# Side-chain swaps in a minibinder designed against bacterial Hfq

Target, the bacterial RNA-binding protein Hfq: MGKAINLQDMFLNQVRKEGIGVTIYLMNSVQLRGLVRGFDAFTVLLDTPGKPTQLVYKHAVASIVPSRPIGGGRGHDEHPEEHQTEE

Starting binder, 94 residues: SRAFRIMAFLSGLAEILAPALGESEETAAYYIARELAKEAGEEEHPGGVVITLSKVSEEVIRKFFESLISKYGSKASEKQREEMRRALEEYLSQ

Predicted structure:
Amino acid sequence: MGKAINLQDMFLNQVRKEGIGVTIYLMNSVQLRGLVRGFDAFTVLLDTPGKPTQLVYKHAVASIVPSRPIGGGRGHDEHPEEHQTEE
Amino acid sequence: SRAFRIMAFLSGLAEILAPALGESEETAAYYIARELAKEAGEEEHPGGVVITLSKVSEEVIRKFFESLISKYGSKASEKQREEMRRALEEYLSQ
Repeated sequence: MGKAINLQDMFLNQVRKEGIGVTIYLMNSVQLRGLVRGFDAFTVLLDTPGKPTQLVYKHAVASIVPSRPIGGGRGHDEHPEEHQTEE
Repeated sequence: SRAFRIMAFLSGLAEILAPALGESEETAAYYIARELAKEAGEEEHPGGVVITLSKVSEEVIRKFFESLISKYGSKASEKQREEMRRALEEYLSQ
């Protein structure tokens, strides 16, 4: 096995690029909704509608759910769709 | 942008402080985040930190840094503390 794949980071990058909103469920049952503005190894920047940008520590996150299905494939099982390419 | 500058600043502090504490960078980042959240007036959350960036003024950053040094600085070498101060000065100069 060559390298580890960080699926959360791949997901975060996809929703950021596509402008897809997310709901972040924190370990303490708090829910945050917004757009992913950016992220690094430890944190996610979330733009919440009508509110200032929040810095969310990944350690606190139980799950992240997109507001709509993300586009494009990510596996080896390619689908003959118009635009998306697999890696 | 100011949000990315804050992220970079905090990440840089975690890199310096982790070896001083004998912790992973993730754990150091968490301790640092808790101190900033406290100075910014955020609620403490078991197992997590969320910081509203509009509450993170330059004054909050300065107080947070003093608190961080007060709480953890004795575990850091003088060189490490100096590096942390340089990181603060770099952030404030922008």

The site lies on a group of Hfq strands and the segments joining them. A short binder strand and its flanking loops run along the edge of this sheet, where binder Val49, Ile51 and Leu53 form backbone hydrogen bonds with Hfq Tyr57, Leu55 and Thr53, respectively. The binder's first helix covers Hfq Leu45 and the stretch from Arg37 to Asp40, and its second helix meets Hfq Phe42, Tyr57 and His59.

All structures here, and all verdicts on whether a swap helps, harms or preserves binding, are computed rather than measured. Each variant is made from and compared with the parent, the best design up to that point, and swaps always refer to binder residues.

## Variant 1: Phe4Leu + Ala33Ser

Phe4, in the first helix, rests on Hfq Arg37, Gly38 and Leu45, while Ala33, in the second, touches Hfq Tyr57. With leucine and serine in their places, predicted binding is essentially unchanged, and the parent is kept.

Leu4 retains Hfq Leu45 but trades the other contacts for the target's terminal Glu86 and Glu87. Ser33 still meets Tyr57. Binder Met7 leaves Hfq Leu55, and binder Glu26 loses its hydrogen bond to Hfq His59. New contacts from binder Ala14 to Hfq Phe42 and from binder Val50 to Hfq Leu26 may compensate.

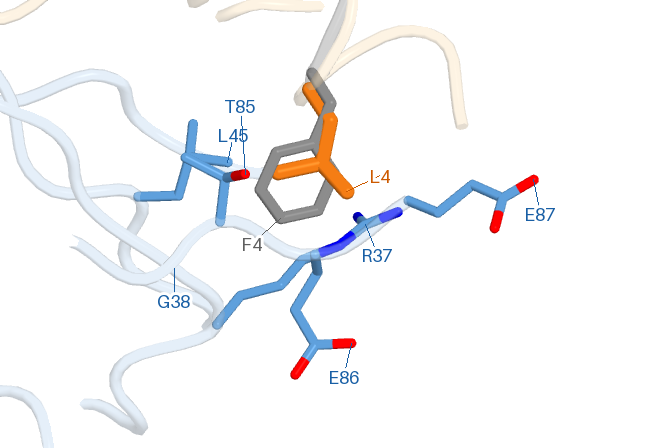
Phe4Leu, with the old side chain in gray, the new one in orange and Hfq residues, including Arg37, Gly38, Leu45, Glu86 and Glu87, in blue. These views use one predicted model apiece and draw its polar contacts as dashes; the discussion ignores those that don't recur across predictions.

## Variant 2: Ala14Ile

Ala14 sits in the first helix and has no consistent target contact in the parent. The isoleucine variant is predicted to bind worse and is set aside.

Ile14 reaches Hfq Phe42, binder Ala29 gains Hfq Tyr57, and binder Met7 loses Hfq Leu55. That loss also occurs in variant 1 without a net penalty, so the contacts offer no clear explanation.

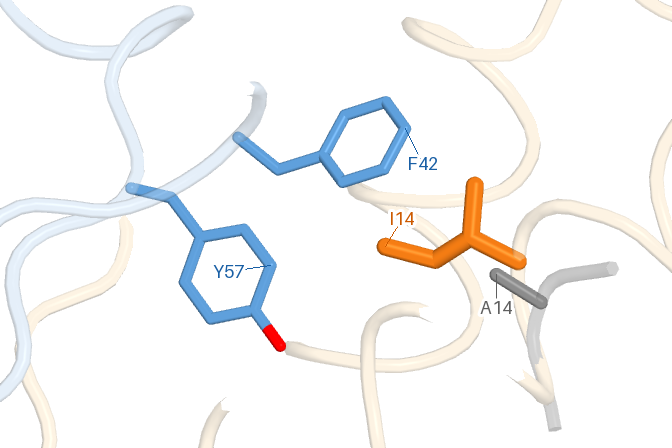
Ala14Ile with Hfq Phe42 and Tyr57.

## Variant 3: Glu26Asp + Ala29Lys

Both swaps fall in the second helix, where Glu26 hydrogen-bonds to Hfq His59 and Ala29 lies against Hfq Phe42. The variant comes out far behind in the prediction and is dropped.

No reliable bound arrangement emerges, so new contacts cannot be described. A long, charged lysine may fit poorly beside the Phe42 ring, and aspartate has less reach than glutamate, but the two effects cannot be separated.

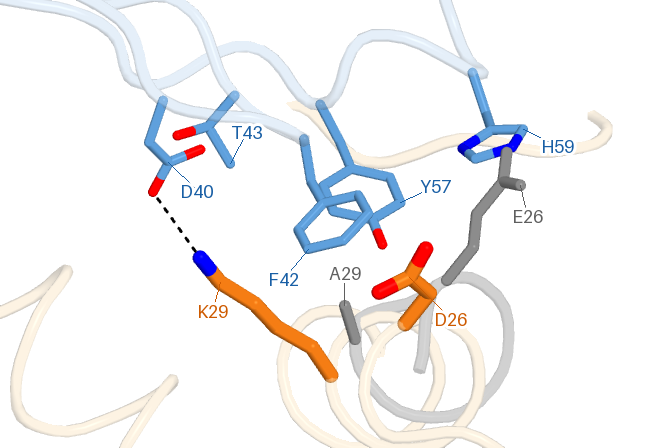
Glu26Asp + Ala29Lys with Hfq Asp40, Phe42, Thr43, Tyr57 and His59.

## Variant 4: Phe4Trp + Ser54Tyr

This pair enlarges Phe4, over Hfq Arg37, Gly38 and Leu45, and Ser54, a loop residue touching Hfq Pro52. It is predicted to weaken binding greatly, and the parent stands.

Trp4 keeps Hfq Gly38 and picks up Phe39 and Glu81, but leaves Arg37 and Leu45. Tyr54 stays with Pro52. Binder Pro46 gains a backbone hydrogen bond to Hfq Asn28, while binder Glu26 loses its bond to Hfq His59. The larger indole may not fit the phenylalanine's seat, although the tyrosine could also contribute.

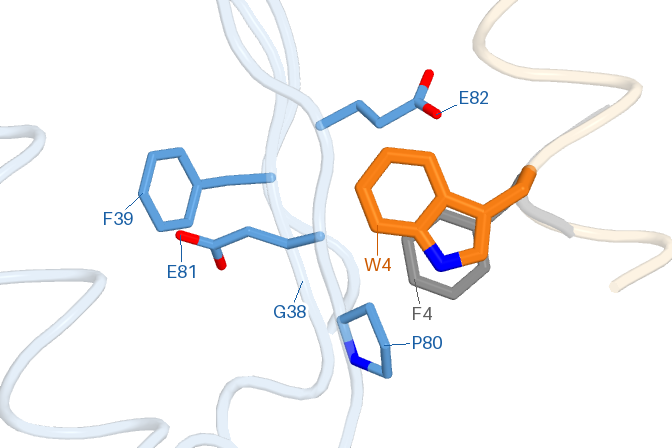
Phe4Trp, with the old binder laid onto the new pose, near Hfq Gly38, Phe39 and Glu81.

## Variant 5: Ala3Met + Gly48Val

Ala3, early in the first helix, contacts Hfq Leu45, and the loop residue Gly48 only grazes Hfq Ala60. With both enlarged, the binder is predicted to bind far more weakly, and neither swap is kept.

Its placement on Hfq becomes uncertain. Methionine may crowd the end of the helix, or valine may forbid a loop conformation that glycine allows just before the paired strand.

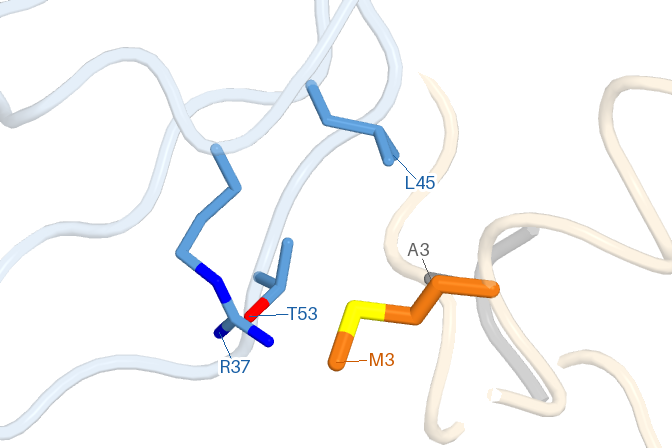
Ala3Met with Hfq Arg37, Leu45 and Thr53.

## Variant 6: Ala3Val + Val50Trp

Ala3, beside Hfq Leu45, changes here together with the strand residue Val50, which nestles among Hfq Leu32, Gln54 and Val56. The variant is predicted to bind much worse and is discarded.

The complex cannot be modelled with confidence. Tryptophan plausibly overfills the space beside the paired strands, while β-branched valine is less suited to a helix than alanine. Either could be responsible.

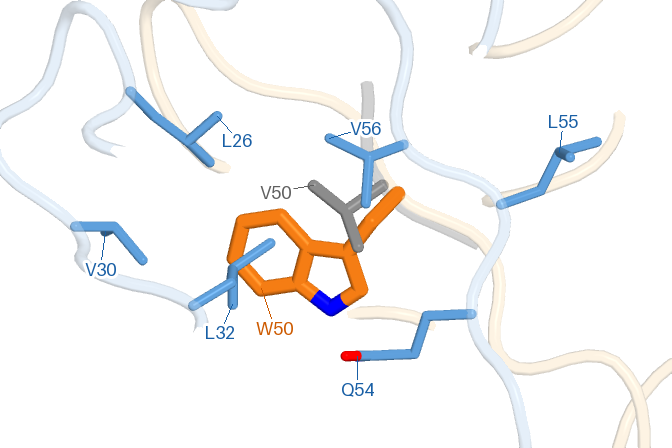
Val50Trp with Hfq residues including Leu32, Gln54 and Val56.

## Variant 7: Glu15Arg + Ala29Ser

Glu15, in the first helix, makes no lasting target contact, whereas Ala29, in the second, touches Hfq Phe42. The pair is predicted to strengthen binding, and this variant becomes the parent.

Arg15 and Ser29 both contact Phe42, as does binder Ala14 now. The hydrogen bond from binder Glu26 to Hfq His59 disappears. Arginine can lay its long chain and positive guanidinium group against an aromatic ring, so fuller enclosure of Phe42 is a reasonable explanation, though neither swap is tested alone.

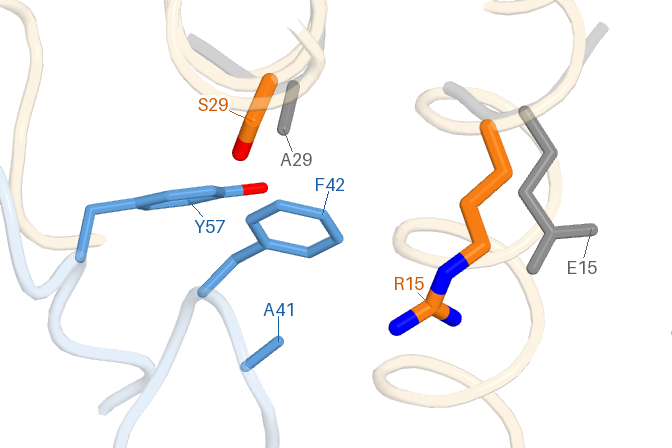
Glu15Arg + Ala29Ser with Hfq Ala41, Phe42 and Tyr57.

## Variant 8: Met7His + Ile51Ala

Met7 extends from the first helix to Hfq Phe39, Asp40 and Leu45, and Ile51 pairs through its backbone with Hfq Leu55. The variant falls far behind the new parent in the prediction and is not retained.

It has no well-defined bound position. Histidine is more polar and less adaptable than methionine, which may matter on this partly hydrophobic surface. Alanine can still make the backbone bond but may support the strand less well than isoleucine.

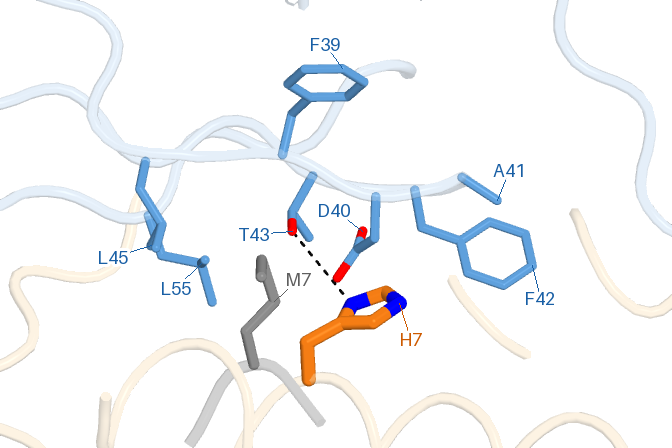
Met7His with Hfq residues including Phe39, Asp40, Leu45 and Leu55.

## Variant 9: Glu26Leu

In the current parent, Glu26 of the second helix only brushes Hfq Phe42. Leucine here is predicted to weaken binding, so glutamate stays.

Leu26 makes only glancing contact with Hfq Phe42 and His59. The swap probably leaves a hydrophobic group largely exposed at a position better served by a polar one.

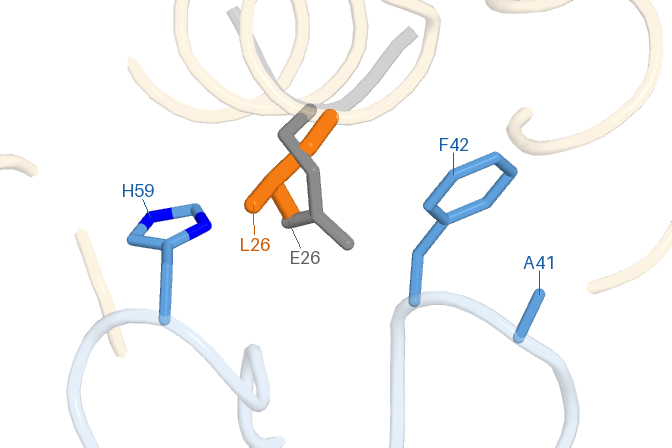
Glu26Leu with Hfq Ala41, Phe42 and His59.

## Variant 10: Val49Ile

Val49, in the loop entering the strand, shares a backbone hydrogen bond with Hfq Tyr57 and touches Hfq Ala60. The isoleucine variant comes out about level in the prediction, and the parent is unchanged.

Ile49 preserves the bond and leans on Tyr57 instead of Ala60. Two similar β-branched side chains appear to exchange one contact for a comparable one.

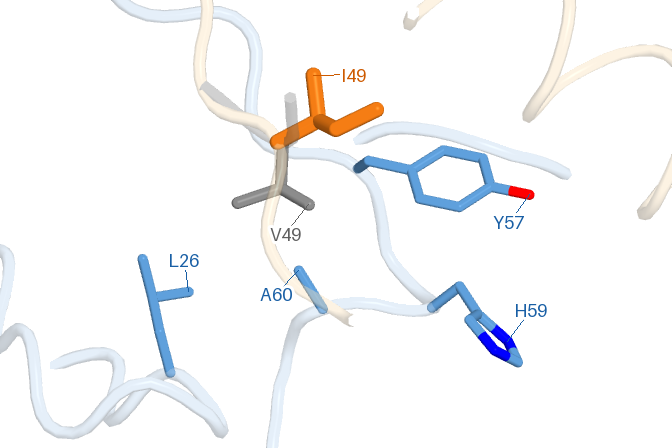
Val49Ile with Hfq Leu26, Tyr57, His59 and Ala60.

## Variant 11: Leu53Phe

Leu53, just past the strand, bonds to the backbone of Hfq Thr53 and lies against both that residue and Hfq Leu55. With phenylalanine, the binder is predicted to bind far worse, and leucine is retained.

The computation yields no dependable complex. Because this swap stands alone, the loss belongs to position 53, where a rigid ring probably cannot fit without disturbing the backbone pairing.

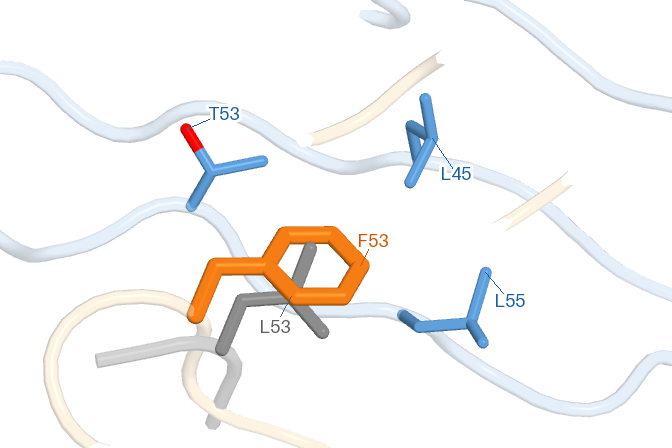
Leu53Phe with Hfq Leu45, Thr53 and Leu55.

## Variant 12: Met7Phe + Ala33Tyr

Aromatic residues replace Met7, which touches Hfq Phe39, Asp40 and Leu45, and Ala33, which faces Hfq Tyr57. Together they are predicted to weaken binding sharply, and both are dropped.

The binder's position on the target is unresolved. Either ring could hold its helix away from Hfq. Serine is tolerated at position 33 in variant 1, but it is far smaller than tyrosine.

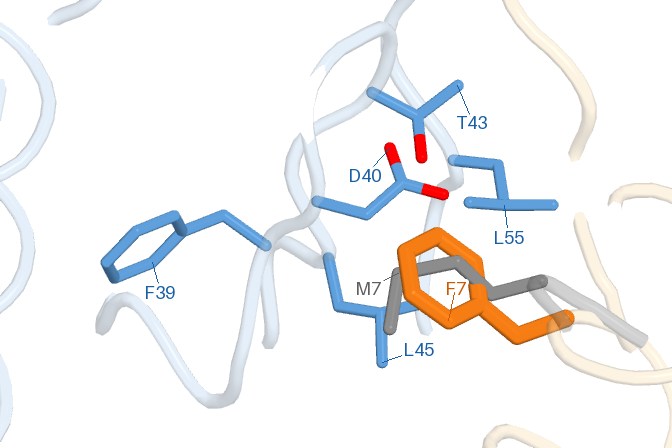
Met7Phe with Hfq Phe39, Asp40, Thr43, Leu45 and Leu55.

## Variant 13: Ala14Ile

This first-helix swap is now made in the parent carrying Arg15 and Ser29, where Ala14 touches Hfq Phe42. The variant is predicted to bind more tightly and becomes the parent.

Ile14 keeps the Phe42 contact, while binder Ser29 leaves that ring and hydrogen-bonds to Hfq His59. Binder Glu26 also settles against His59, and binder Ile51 against Hfq Leu55. The same swap is unfavorable in variant 2, so its value depends on Arg15, Ser29 or both. One reading is that isoleucine covers Phe42 and shifts the second helix toward His59, where serine offers a hydroxyl that alanine lacks.

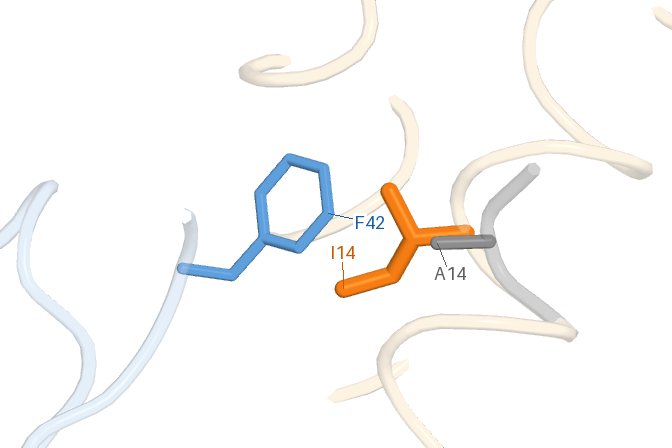
Ala14Ile with Hfq Phe42.

## Variant 14: Ala3Thr + Pro46Ala

Ala3 contacts Hfq Leu45, and Pro46, in the loop before the strand, just reaches Hfq Asn28. The variant comes out behind in the prediction and is not carried forward.

Thr3 meets Hfq Thr53 instead of Leu45. Ala46 makes a backbone hydrogen bond to Asn28 and touches Hfq Val30, and binder His45 gains a hydrogen bond to Hfq Gln54. Binder Ile51, however, no longer nestles against Hfq Leu55. The added polar bonds may not repay the lost hydrophobic contacts, and removing proline may loosen the loop.

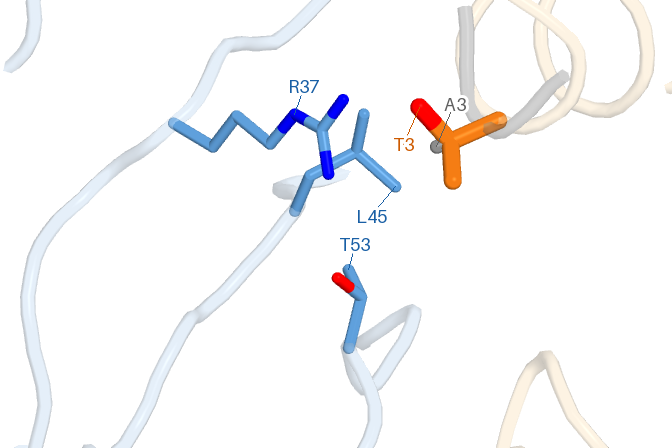
Ala3Thr with Hfq Arg37, Leu45 and Thr53.

## Variant 15: Tyr30Leu + Leu53Ala

Both side chains shrink: Tyr30, in the second helix against Hfq His59, and Leu53, against Hfq Thr53 and Leu55. The variant is predicted to bind more weakly, so the parent remains.

Leu30 still touches His59. Ala53 keeps its backbone bond to Hfq Thr53 but loses the side-chain contacts. Binder Ser29 loses its bond to His59, and binder Val49 leaves Hfq Ala60. New contacts from binder Ala3, Ile6 and Met7 to Hfq Thr53, Leu55 and Thr43, respectively, suggest that the first helix partly fills the vacated space. Either swap may contribute to the decline.

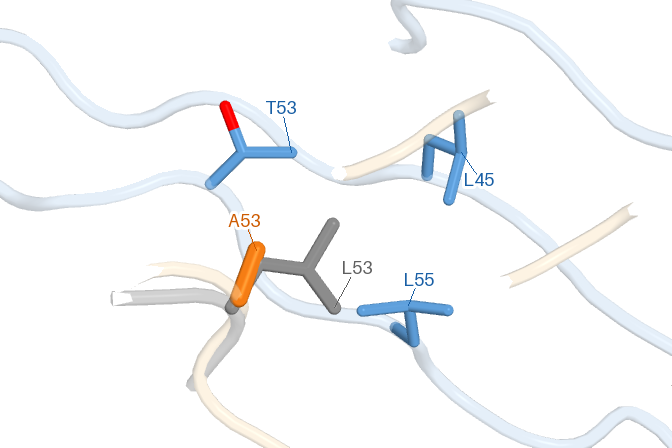
Leu53Ala with Hfq Leu45, Thr53 and Leu55.

## Variant 16: Ile51Leu

The strand residue Ile51 now both bonds to the backbone of Hfq Leu55 and rests against that residue. Leucine leaves predicted binding about the same and is not adopted.

Leu51 keeps the hydrogen bond without the additional contact, suggesting that this contact contributes little by itself.

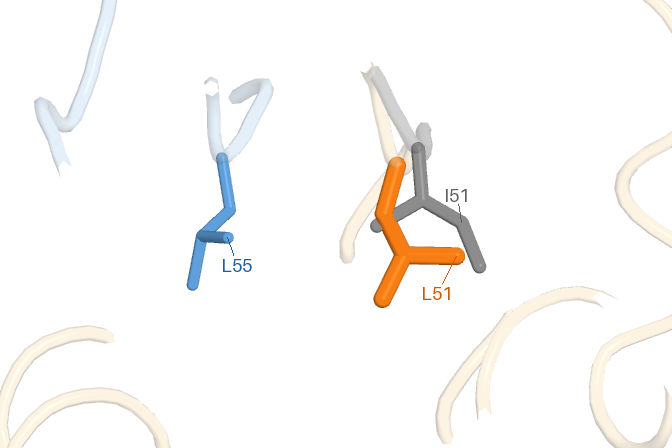
Ile51Leu with Hfq Leu55.

## Variant 17: Ile51Met

Unbranched methionine replaces the same Ile51, with its backbone bond and close contact to Hfq Leu55. The variant is predicted to bind about as well as the parent, which is kept.

Met51 likewise retains only the backbone bond. Pairing of the main chain seems to matter more here than the exact shape of a sizeable hydrophobic side chain.

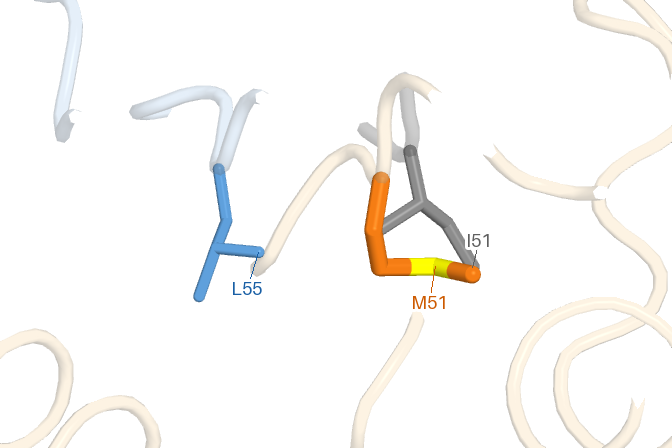
Ile51Met with Hfq Leu55.

## The final design and the preferences of the site

The best design is variant 13, which carries Ala14Ile + Glu15Arg + Ala29Ser. It is predicted to bind far better than the starting binder, and its interface is modelled with confidence.

Final binder: SRAFRIMAFLSGLIRILAPALGESEETASYYIARELAKEAGEEEHPGGVVITLSKVSEEVIRKFFESLISKYGSKASEKQREEMRRALEEYLSQ

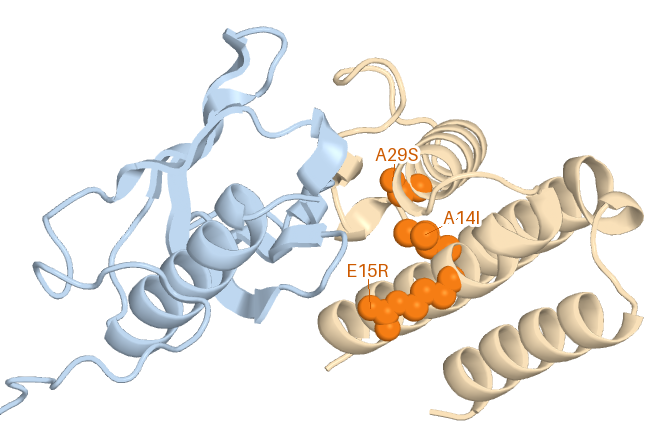
The whole final complex, with Hfq in pale blue, the binder in pale orange and the side chains that differ from the start as orange spheres.

The predictions favor a binder that extends the Hfq sheet through backbone bonds from positions 49, 51 and 53, with medium-sized aliphatic side chains along that segment. Valine or isoleucine serves at 49, and isoleucine, leucine or methionine at 51. Binder Val50 fits among Hfq Leu32, Gln54 and Val56. Binder position 53 favors leucine: phenylalanine is strongly disfavored, and alanine falls behind as part of a pair.

Over Hfq Leu45, the favored binder combination is a small Ala3, a hydrophobic Phe4 and a flexible Met7, with leucine tolerated at 4 in one paired swap. Position 33 is best kept small opposite Hfq Tyr57. Variants with added bulk at binder positions 3, 4, 7, 33, 48, 50 or 54, or with lysine at 29, all fare worse in the predictions, although paired swaps leave individual blame uncertain.

The predicted gains center on Hfq Phe42 and His59. Binder Ile14 and Arg15 join Ser11 and Glu25 around the phenylalanine, while Ser29 hydrogen-bonds to the histidine, flanked by Glu26 and Tyr30. Glutamate is preferred to leucine at 26. The predictions favor treating this region as a unit, since the larger hydrophobic side chain at 14 helps only in the parent that already carries Arg15 and Ser29.